Shaping a nanobody against D-aminoacyl-tRNA deacylase

The target was D-aminoacyl-tRNA deacylase from Deinococcus geothermalis: MRAVLQRVTRATCTVEGRVTGATGPGLLILLGVAPEDTPETAWRLAAKIVKLRVFADETGRMNRSVQDIGGGILSISQFTLYADTRRGNRPGFSGAAAPEHARALYAEFNAALRAQGVAVGEGVFGAHMMLDLTNDGPVTLFLDTAES

The starting binder was a 126-residue nanobody, numbered sequentially rather than by an antibody scheme: QVQLQESGGGLVQPGSSLRLSCAASGFTFSEHNMHWVRQAPGKGPEWVSIINKDGRTTNYATSVKGRFSISRDNPSKTLYLQMNSLRPEDSAVYYCARMDDLDSDIRSIWKLFDYRGQGTQVTVSS

Folding the sequences together gives this model.
């Protein structure tokens, strides 16, 4: 399972001109699901993400988590995090899970975040989504559960 | 010793409502976030809802949001789940649970909810 995390002051997902999910101060998460991922994979990654200290404390040092600031998450399914560009300029995505498995694990990941008491906005799985965000920093992290 | 006892399940028709209750003992109920988790036959655990220790913050699985309402009464050490507009896919054993402190090395979702009761059966069928 792969995630790109961006620290945001705000983020909004729009589909066909309608807002599907939003957050204020918190994280935008782009989530990619691999074929081998399990519900436990999603819960481990969610537990790690909510504890990451990427928000400033009173002294300006990154010592606070999204939970510590009472922040929200905008969670977006993004299979293109499994892009393979090593064999040319047209990306291959064979490392990504089939849509049914990806949908189920995206839902599981969002449930795991919510079980931590964090407010979670969603996109629409498989839709053409427009993301509007302000990255605060910038701060951007890449997480891959296969590397632990 | 931690004890949780669920009640209020039953056989109902689609569109019906049920209210589940959970009696807690053996721990300081008001110091813990509380959860509902369900398991349908032949499936793994499905997290349903959380309420924080003071009752002010709630979250729901997408599949139940807008239909289910979690609440608690700290003086009586009781957790509730109001289930409205019930569907056949809501049929499951429902567990009242206390989540352990999270460790990033999660091997089983049921281990996170190791403090749970015997469950109460909800069956939604015509």
């Amino acid at each position: 399972m792969r995630a790109v995390l961006q620290r945001v002051t705000r983020a909004t997902c729009t589909v066909e001109g309608r807002v599907t999910g939003a957050t204020g101060p918190g994280l935008l998460i782009l989530l990619g699901v691999a074929p081998e991922d399990t519900p436990e994979t999603a819960w481990r990654l969610a537990a790690k993400i909510v504890k990451l200290r990427v928000f400033a404390d009173e002294t300006g040092r990154m010592n606070r988590s999204v939970q510590d600031i009472g922040g929200g998450i905008l969670s977006i399914s993004q299979f293109t995090l499994y892009a393979d560009t090593r064999r040319g300029n047209r990306p291959g995505f064979s490392g990504a899970a089939a849509p049914e498995h990806a949908r189920a694990l995206y839902a599981e990941f969002n449930a795991a975040l919510r079980a931590q008491g964090v407010a979670v906005g969603e996109g629409v799985f498989g839709a053409h989504m427009m993301l509007d965000l302000t990255n605060d920093g910038p701060v951007t992290l890449f997480l891959d559960t296969a590397e632990s | 010793q931690v004890q949780l006892q669920e009640s209020g399940g039953g056989l109902v028709q689609p569109g019906s409502s049920l209210r589940l209750s959970c009696a807690a003992s053996g721990f300081t109920f008001s110091e813990h976030n509380m959860h509902w988790v369900r398991q349908a036959p032949g499936k793994g655990p499905e997290w349903v809802s959380i309420i924080n220790k003071d009752g002010r913050t709630t979250n729901y699985a997408t599949s139940v949001k807008g239909r289910f309402s979690i609440s608690r009464d700290n003086p009586s050490k009781t957790l509730y789940l109001q289930m409205n507009s019930l569907r056949p896919e809501d049929s499951a054993v429902y567990y009242c649970a206390r989540m352990d402190d999270l460790d990033s090395d999660i091997r089983s979702i049921w281990k996170l909810f190791d403090y749970r009761g015997q469950g109460t059966q909800v069956t939604v069928s015509s």

The site on the target joined two helical stretches, Pro39 to Lys51 and Glu108 to Gln116, with the following loop and the strand residue Glu122. Trp43 and several alanines offered a nonpolar patch among charged side chains. All structures and binding changes were computed, and none was confirmed by measurement.

At the start, binder Ile106, Ile109, Leu112 and Phe113, all in the CDR3 loop, gathered around target Trp43. Binder Trp47 in the framework bridged both helices, and His35 in CDR1 met target Ala115. Binder Asn59 and Thr62 supplied hydrogen bonds. This design served as the current lead until a mutant bettered it.

In step 1, the complex carrying N59W+F113L appeared far less stable in prediction than the current lead. Binder Asn59, in CDR2, had hydrogen-bonded to the backbone of target Arg114 and Val118, while Phe113 lay against target Trp43. Tryptophan probably could not reproduce the small amide's bonds, but the mutant had no reliable pose, and neither mutation was tested alone.

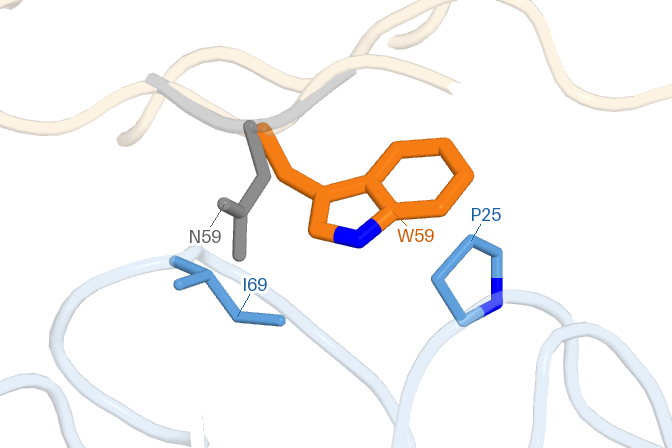
N59W near target Pro25 and Ile69, with the old binder laid onto the new pose, the old side chain gray, the new one orange and target residues blue. These views use one predicted model apiece and draw its polar contacts as dashes; some don't hold up in repeat predictions, and the text doesn't count them.

Judged against the current lead, N59W+S104W+I109V in step 2 conferred greatly diminished predicted binding. Besides replacing Asn59 again, it put a bulky ring where Ser104 had grazed target Arg44 and shortened Ile109, which had rested on target Pro39, Glu40 and Trp43. The binder's placement became uncertain, so the new contacts could not be read.

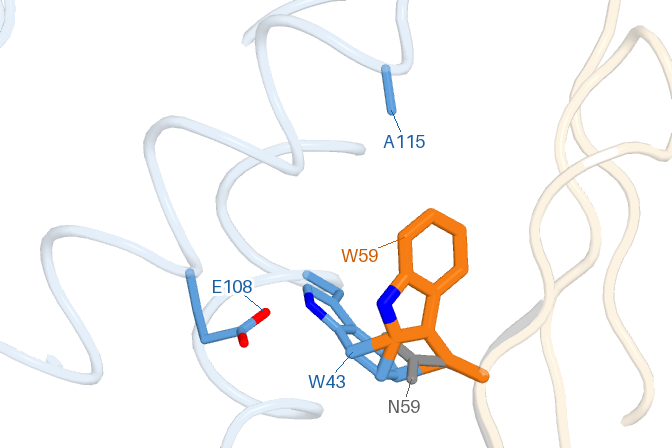
N59W with target Trp43, Glu108 and Ala115, the old binder overlaid on the new pose.

In step 3, L102V+D103P+I106L was predicted to weaken binding greatly. Binder Leu102 had covered target Ala47 and Gln116, Asp103 had no steady partner, and Ile106 had leaned on target Trp43 and Arg44. Valine's shorter reach or proline's constraint on the loop might have mattered, but no trustworthy pose emerged to tell.

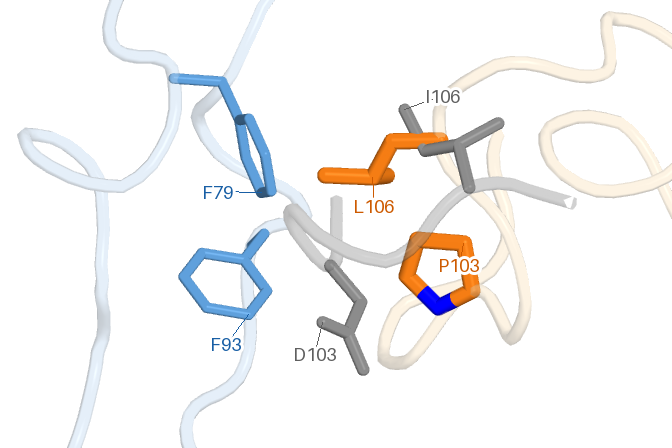
I106L and D103P with target Phe79 and Phe93, the old binder overlaid on the new pose.

With I109F in step 4, the binder's modelled hold on the target loosened sharply. This mutation alone left the complex without a dependable pose. The aromatic ring presumably fitted poorly where the branched isoleucine had nestled against target Pro39, Glu40 and Trp43.

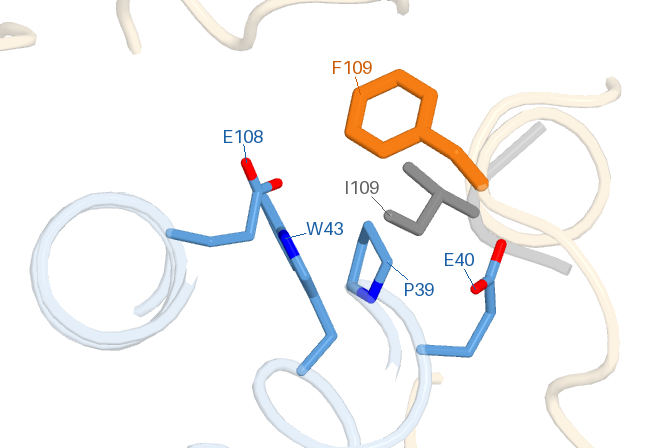
I109F with target Pro39, Glu40, Trp43 and Glu108.

Carrying D103Y+F113V, the modelled complex of step 5 appeared far less stable. Binder Asp103 had made no lasting contact, whereas Phe113 had met target Trp43. Shrinking that ring to valine may have opened the nonpolar cluster, although the pose was uncertain and the tyrosine could also have contributed.

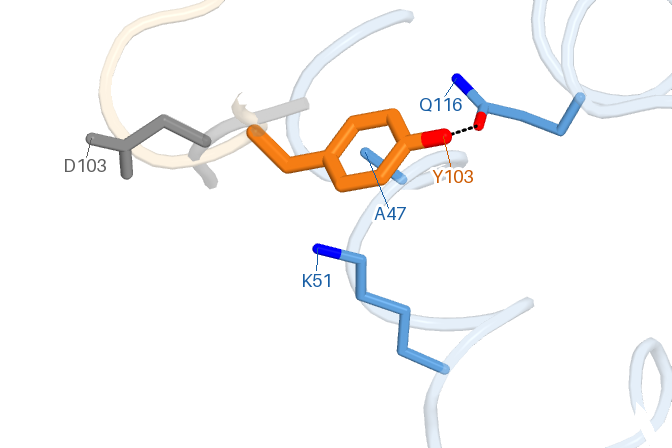
D103Y with target Ala47, Lys51 and Gln116.

In step 6, T57N conferred slightly improved predicted binding, and the mutant became the current lead. Neither threonine nor asparagine at this CDR2 position touched the target consistently, so the contacts did not explain the gain.

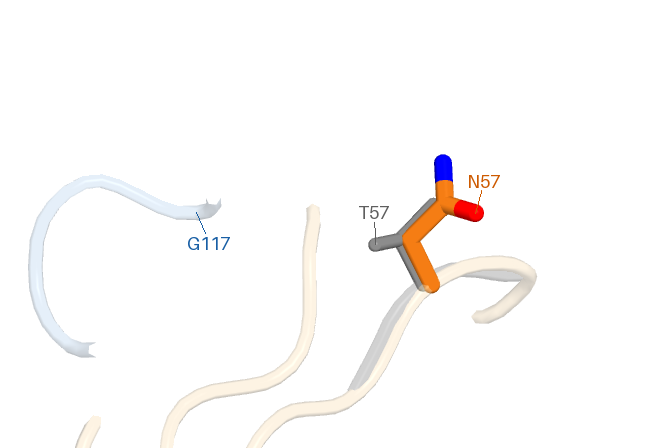
T57N with target Gly117.

In step 7, S108T was predicted to leave binding about unchanged and was not kept. Both small hydroxyl side chains only brushed target Glu40. Elsewhere, binder Leu102 left target Ala47 and Gln116, while binder Asp103 reached Ala47 and Lys51 and binder Ile50 reached Gly117. These exchanges may have cancelled out.

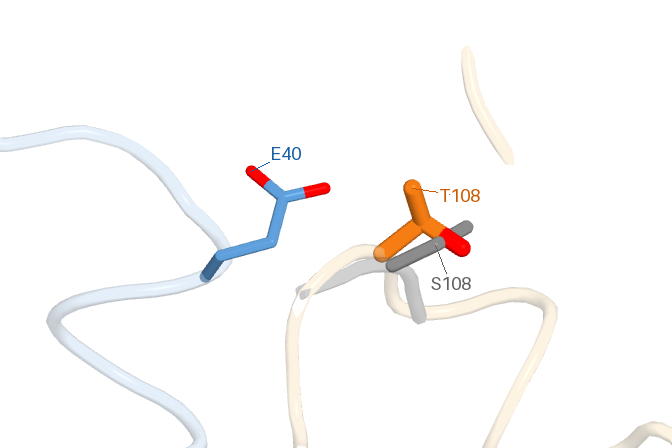
S108T with target Glu40.

With S104W+S108R+I109G in step 8, the predicted hold loosened greatly. Two binder serines that had skimmed target Arg44 and Glu40 became bulky residues, and glycine removed the side chain at 109 altogether. Lost packing on target Trp43 and its neighbours was a plausible cause, but the mutant could not be placed reliably.

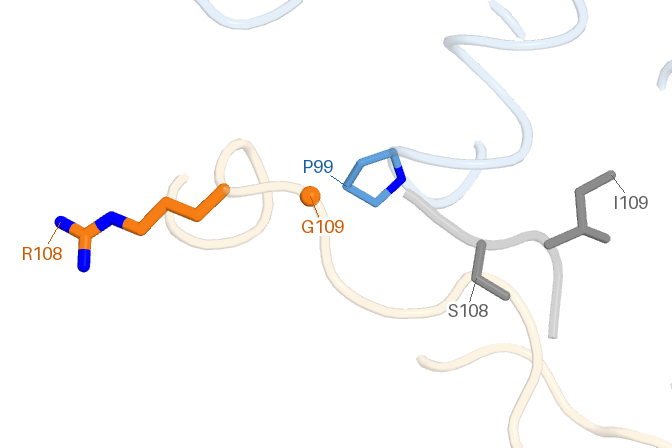
I109G and S108R with target Pro99, the old binder overlaid on the new pose.

Carrying S104Q, the computed complex of step 9 appeared less stable than the current lead. Serine had grazed target Arg44, and the longer glutamine made only glancing contact with Arg44 and Lys48. Binder Ile106 regained packing on target Trp43, which the current lead lacked, but His35 lost target Ala115. The mutation seemed to shift the interface without adding a firm contact of its own.

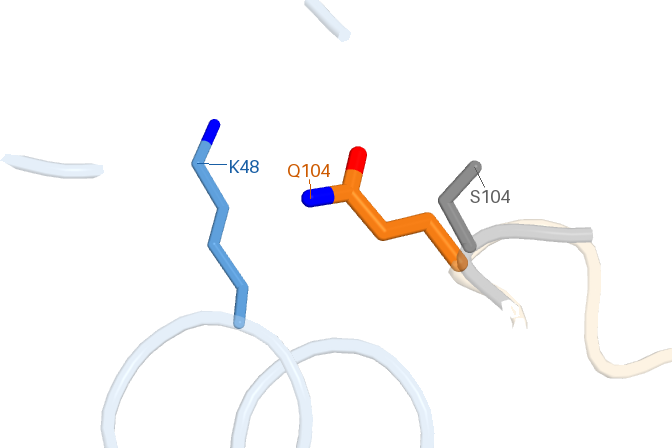
S104Q with target Lys48.

Judged against the current lead, I106E+I109A+L112W in step 10 conferred much poorer predicted binding. Binder Ile106 had lain along target Arg44 and hydrogen-bonded to it through the backbone, while Ile109 and Leu112 touched target Trp43. Glutamate could in principle pair with arginine, but no credible pose appeared. Altering three aliphatic residues together probably cost too much packing.

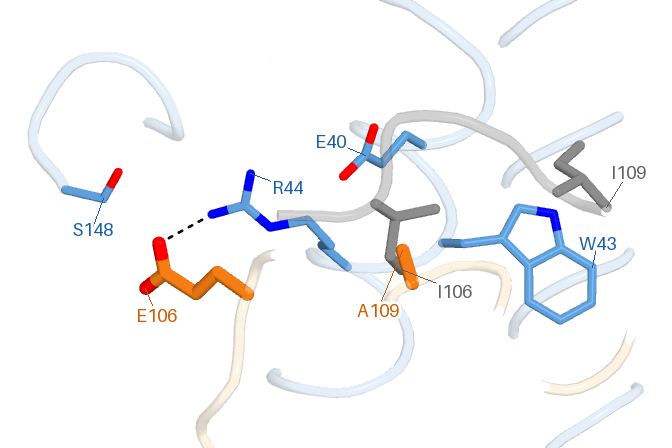
I106E and I109A with target Glu40, Trp43, Arg44 and Ser148, the old binder overlaid on the new pose.

In step 11, S104A+I106D+I109L was predicted to weaken binding severely. It removed a peripheral hydroxyl, put a short acid where Ile106 had met target Arg44, and changed the branching at 109. The pose was unreliable, but one reading was that position 106 needed nonpolar surface against the arginine more than an opposite charge.

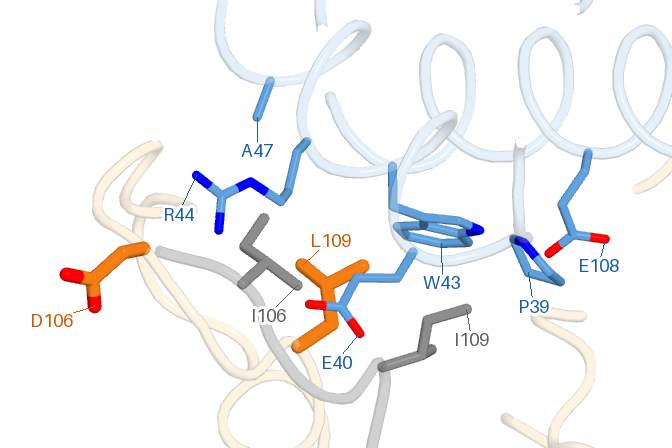
I109L and I106D with target Pro39, Glu40, Trp43, Arg44, Ala47 and Glu108.

With N59W+I106Q+R107K in step 12, the modelled hold loosened drastically. Binder Arg107 had only brushed target Glu40, and lysine kept its charge. Losing the hydrogen bonds of Asn59 or the packing of Ile106 seemed the likelier cause, though the new arrangement was too uncertain to check.

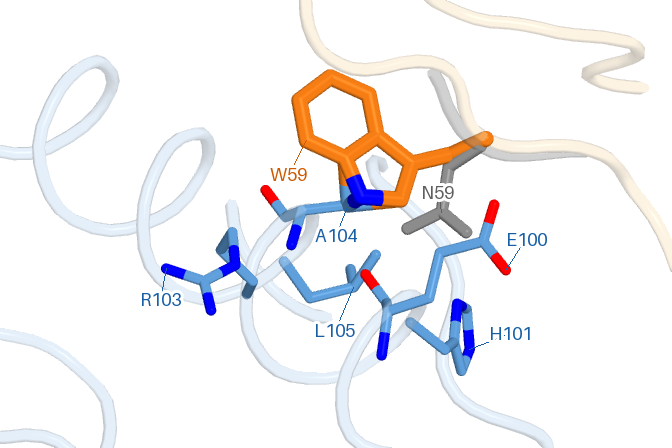
N59W with target Glu100, His101, Arg103, Ala104 and Leu105, the old binder overlaid on the new pose.

Carrying L102I+S104D, the modelled complex of step 13 appeared slightly more stable, and both mutations joined T57N in the current lead. Binder Ile102 kept leucine's contacts with target Ala47 and Gln116 and added Trp43, while Ile109 gained a backbone hydrogen bond to target Glu40. Asp104, like serine, only grazed target Arg44, though its charge may have suited that neighbour. Neither mutation could be credited separately.

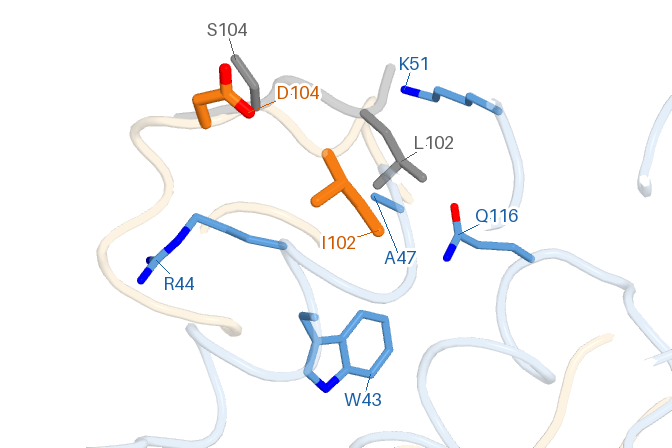
L102I and S104D with target Trp43, Arg44, Ala47, Lys51 and Gln116.

In step 14, D103P+I106L+K111E conferred improved predicted binding, and all three were carried forward. Binder Leu106 kept the packing and backbone hydrogen bond with target Arg44 and also reached Glu40. Pro103 skimmed Arg44 as aspartate had, and position 111 still had no steady partner. At target Trp43, binder Met99 took over from Phe113. D103P and I106L had fared badly beside L102V in step 3, so their effect probably depended on the surrounding sequence.

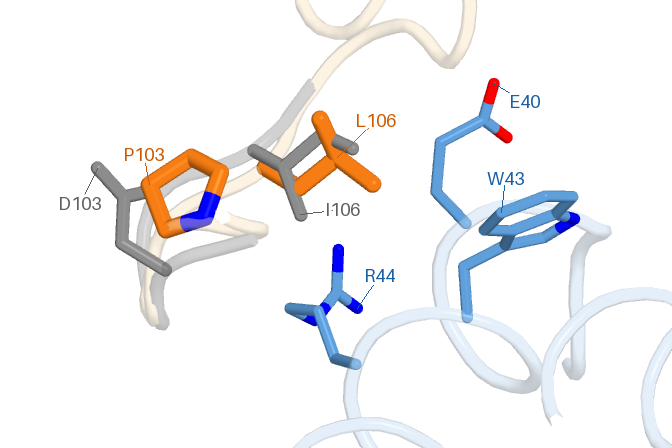
I106L and D103P with target Glu40, Trp43 and Arg44.

In step 15, I109F was predicted to weaken binding. Phenylalanine kept the backbone hydrogen bond to target Glu40 and the contact with Trp43, but lost isoleucine's packing against Pro39 and Glu40. Binder Ile50 replaced Met99 on target Ala115, and Leu106 reached target Trp43, apparently without compensating. As in step 4, a larger hydrophobic residue seemed a poorer fit.

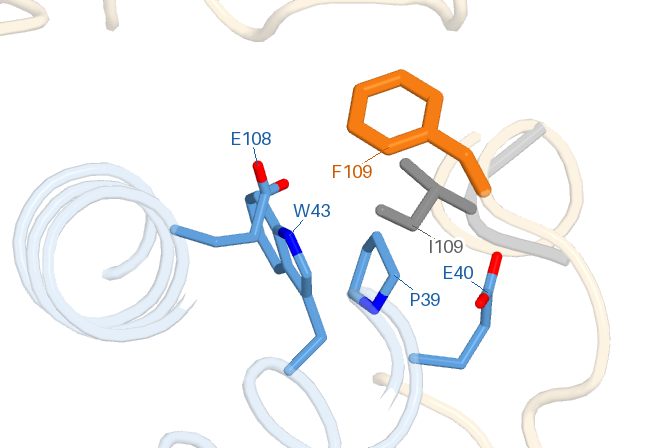
I109F with target Pro39, Glu40, Trp43 and Glu108.

With D104W+I109Y in step 16, the predicted hold loosened greatly. Tyrosine lost the same packing as phenylalanine, and Trp104 merely brushed target Arg44. Binder Thr62 lost its hydrogen bond to target Glu122, and Met99 left target Trp43 and Ala115. These losses seemed to outweigh a new salt bridge from binder Asp101 to target Lys51 and new packing of Ile50 on target Ala115 and Phe113 on target Trp43.

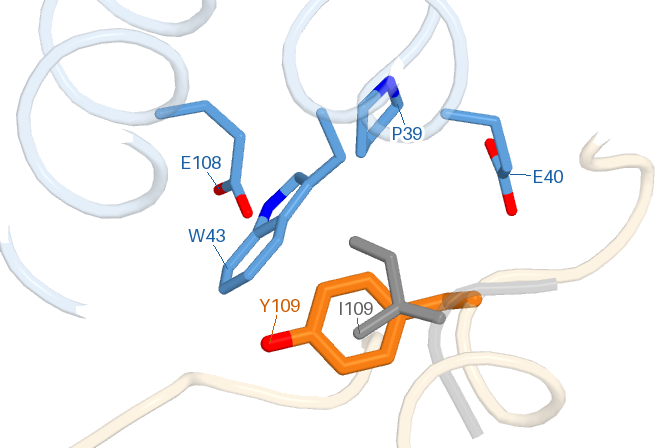
I109Y with target Pro39, Glu40, Trp43 and Glu108.

Carrying N52L+N57T+R107K, the computed complex of step 17 appeared about as stable as the current lead, which was retained. In CDR2, Leu52 gained a faint contact with target Gly117, and the restored Thr57 had no steady partner. Lys107 skimmed target Glu40 as arginine had, and binder Met99 lost target Trp43. The mutated positions seemed too peripheral to matter much, although opposing effects could have been hidden.

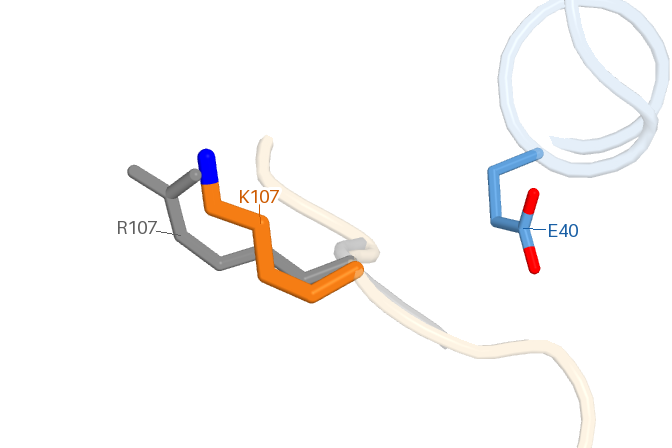
R107K with target Glu40.

The best design came from step 14, carried T57N+L102I+D103P+S104D+I106L+K111E, and was predicted to bind far better than the start, with a confidently modelled interface: QVQLQESGGGLVQPGSSLRLSCAASGFTFSEHNMHWVRQAPGKGPEWVSIINKDGRNTNYATSVKGRFSISRDNPSKTLYLQMNSLRPEDSAVYYCARMDDIPDDLRSIWELFDYRGQGTQVTVSS

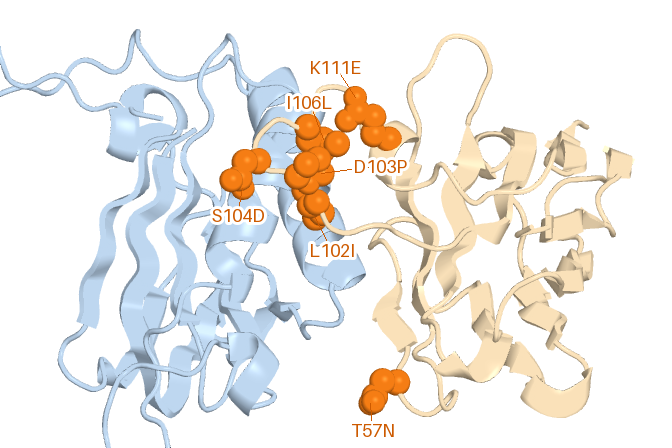
The whole final complex, with the target pale blue, the binder pale orange and side chains that differ from the start as orange spheres.

Overall, the predictions favored a nonpolar collar around target Trp43, formed by binder Trp47, Met99, Ile102, Ile109 and Leu112. The clearest preference was isoleucine at 109, against target Pro39, Glu40 and Trp43. Every design that replaced it fared worse, although only phenylalanine was tested alone. Isoleucine or leucine suited position 102, over target Ala47 and Gln116, and position 106, along target Arg44, with Ile102 and Leu106 in the best combination.

Around that core, the favored designs kept small polar side chains for hydrogen bonding: binder Asn59 to the backbone of target Arg114 and Val118, and Thr62 to target Arg114 and Glu122. Binder His35 stayed on target Ala115, and backbone hydrogen bonds tied CDR3 to target Glu40 and Arg44. The predictions disfavored aromatic rings at 109 and glutamine at 104. On the weaker evidence of combined mutations, they also argued against tryptophan at 59 or 104, polar or acidic residues at 106, and smaller side chains at 113.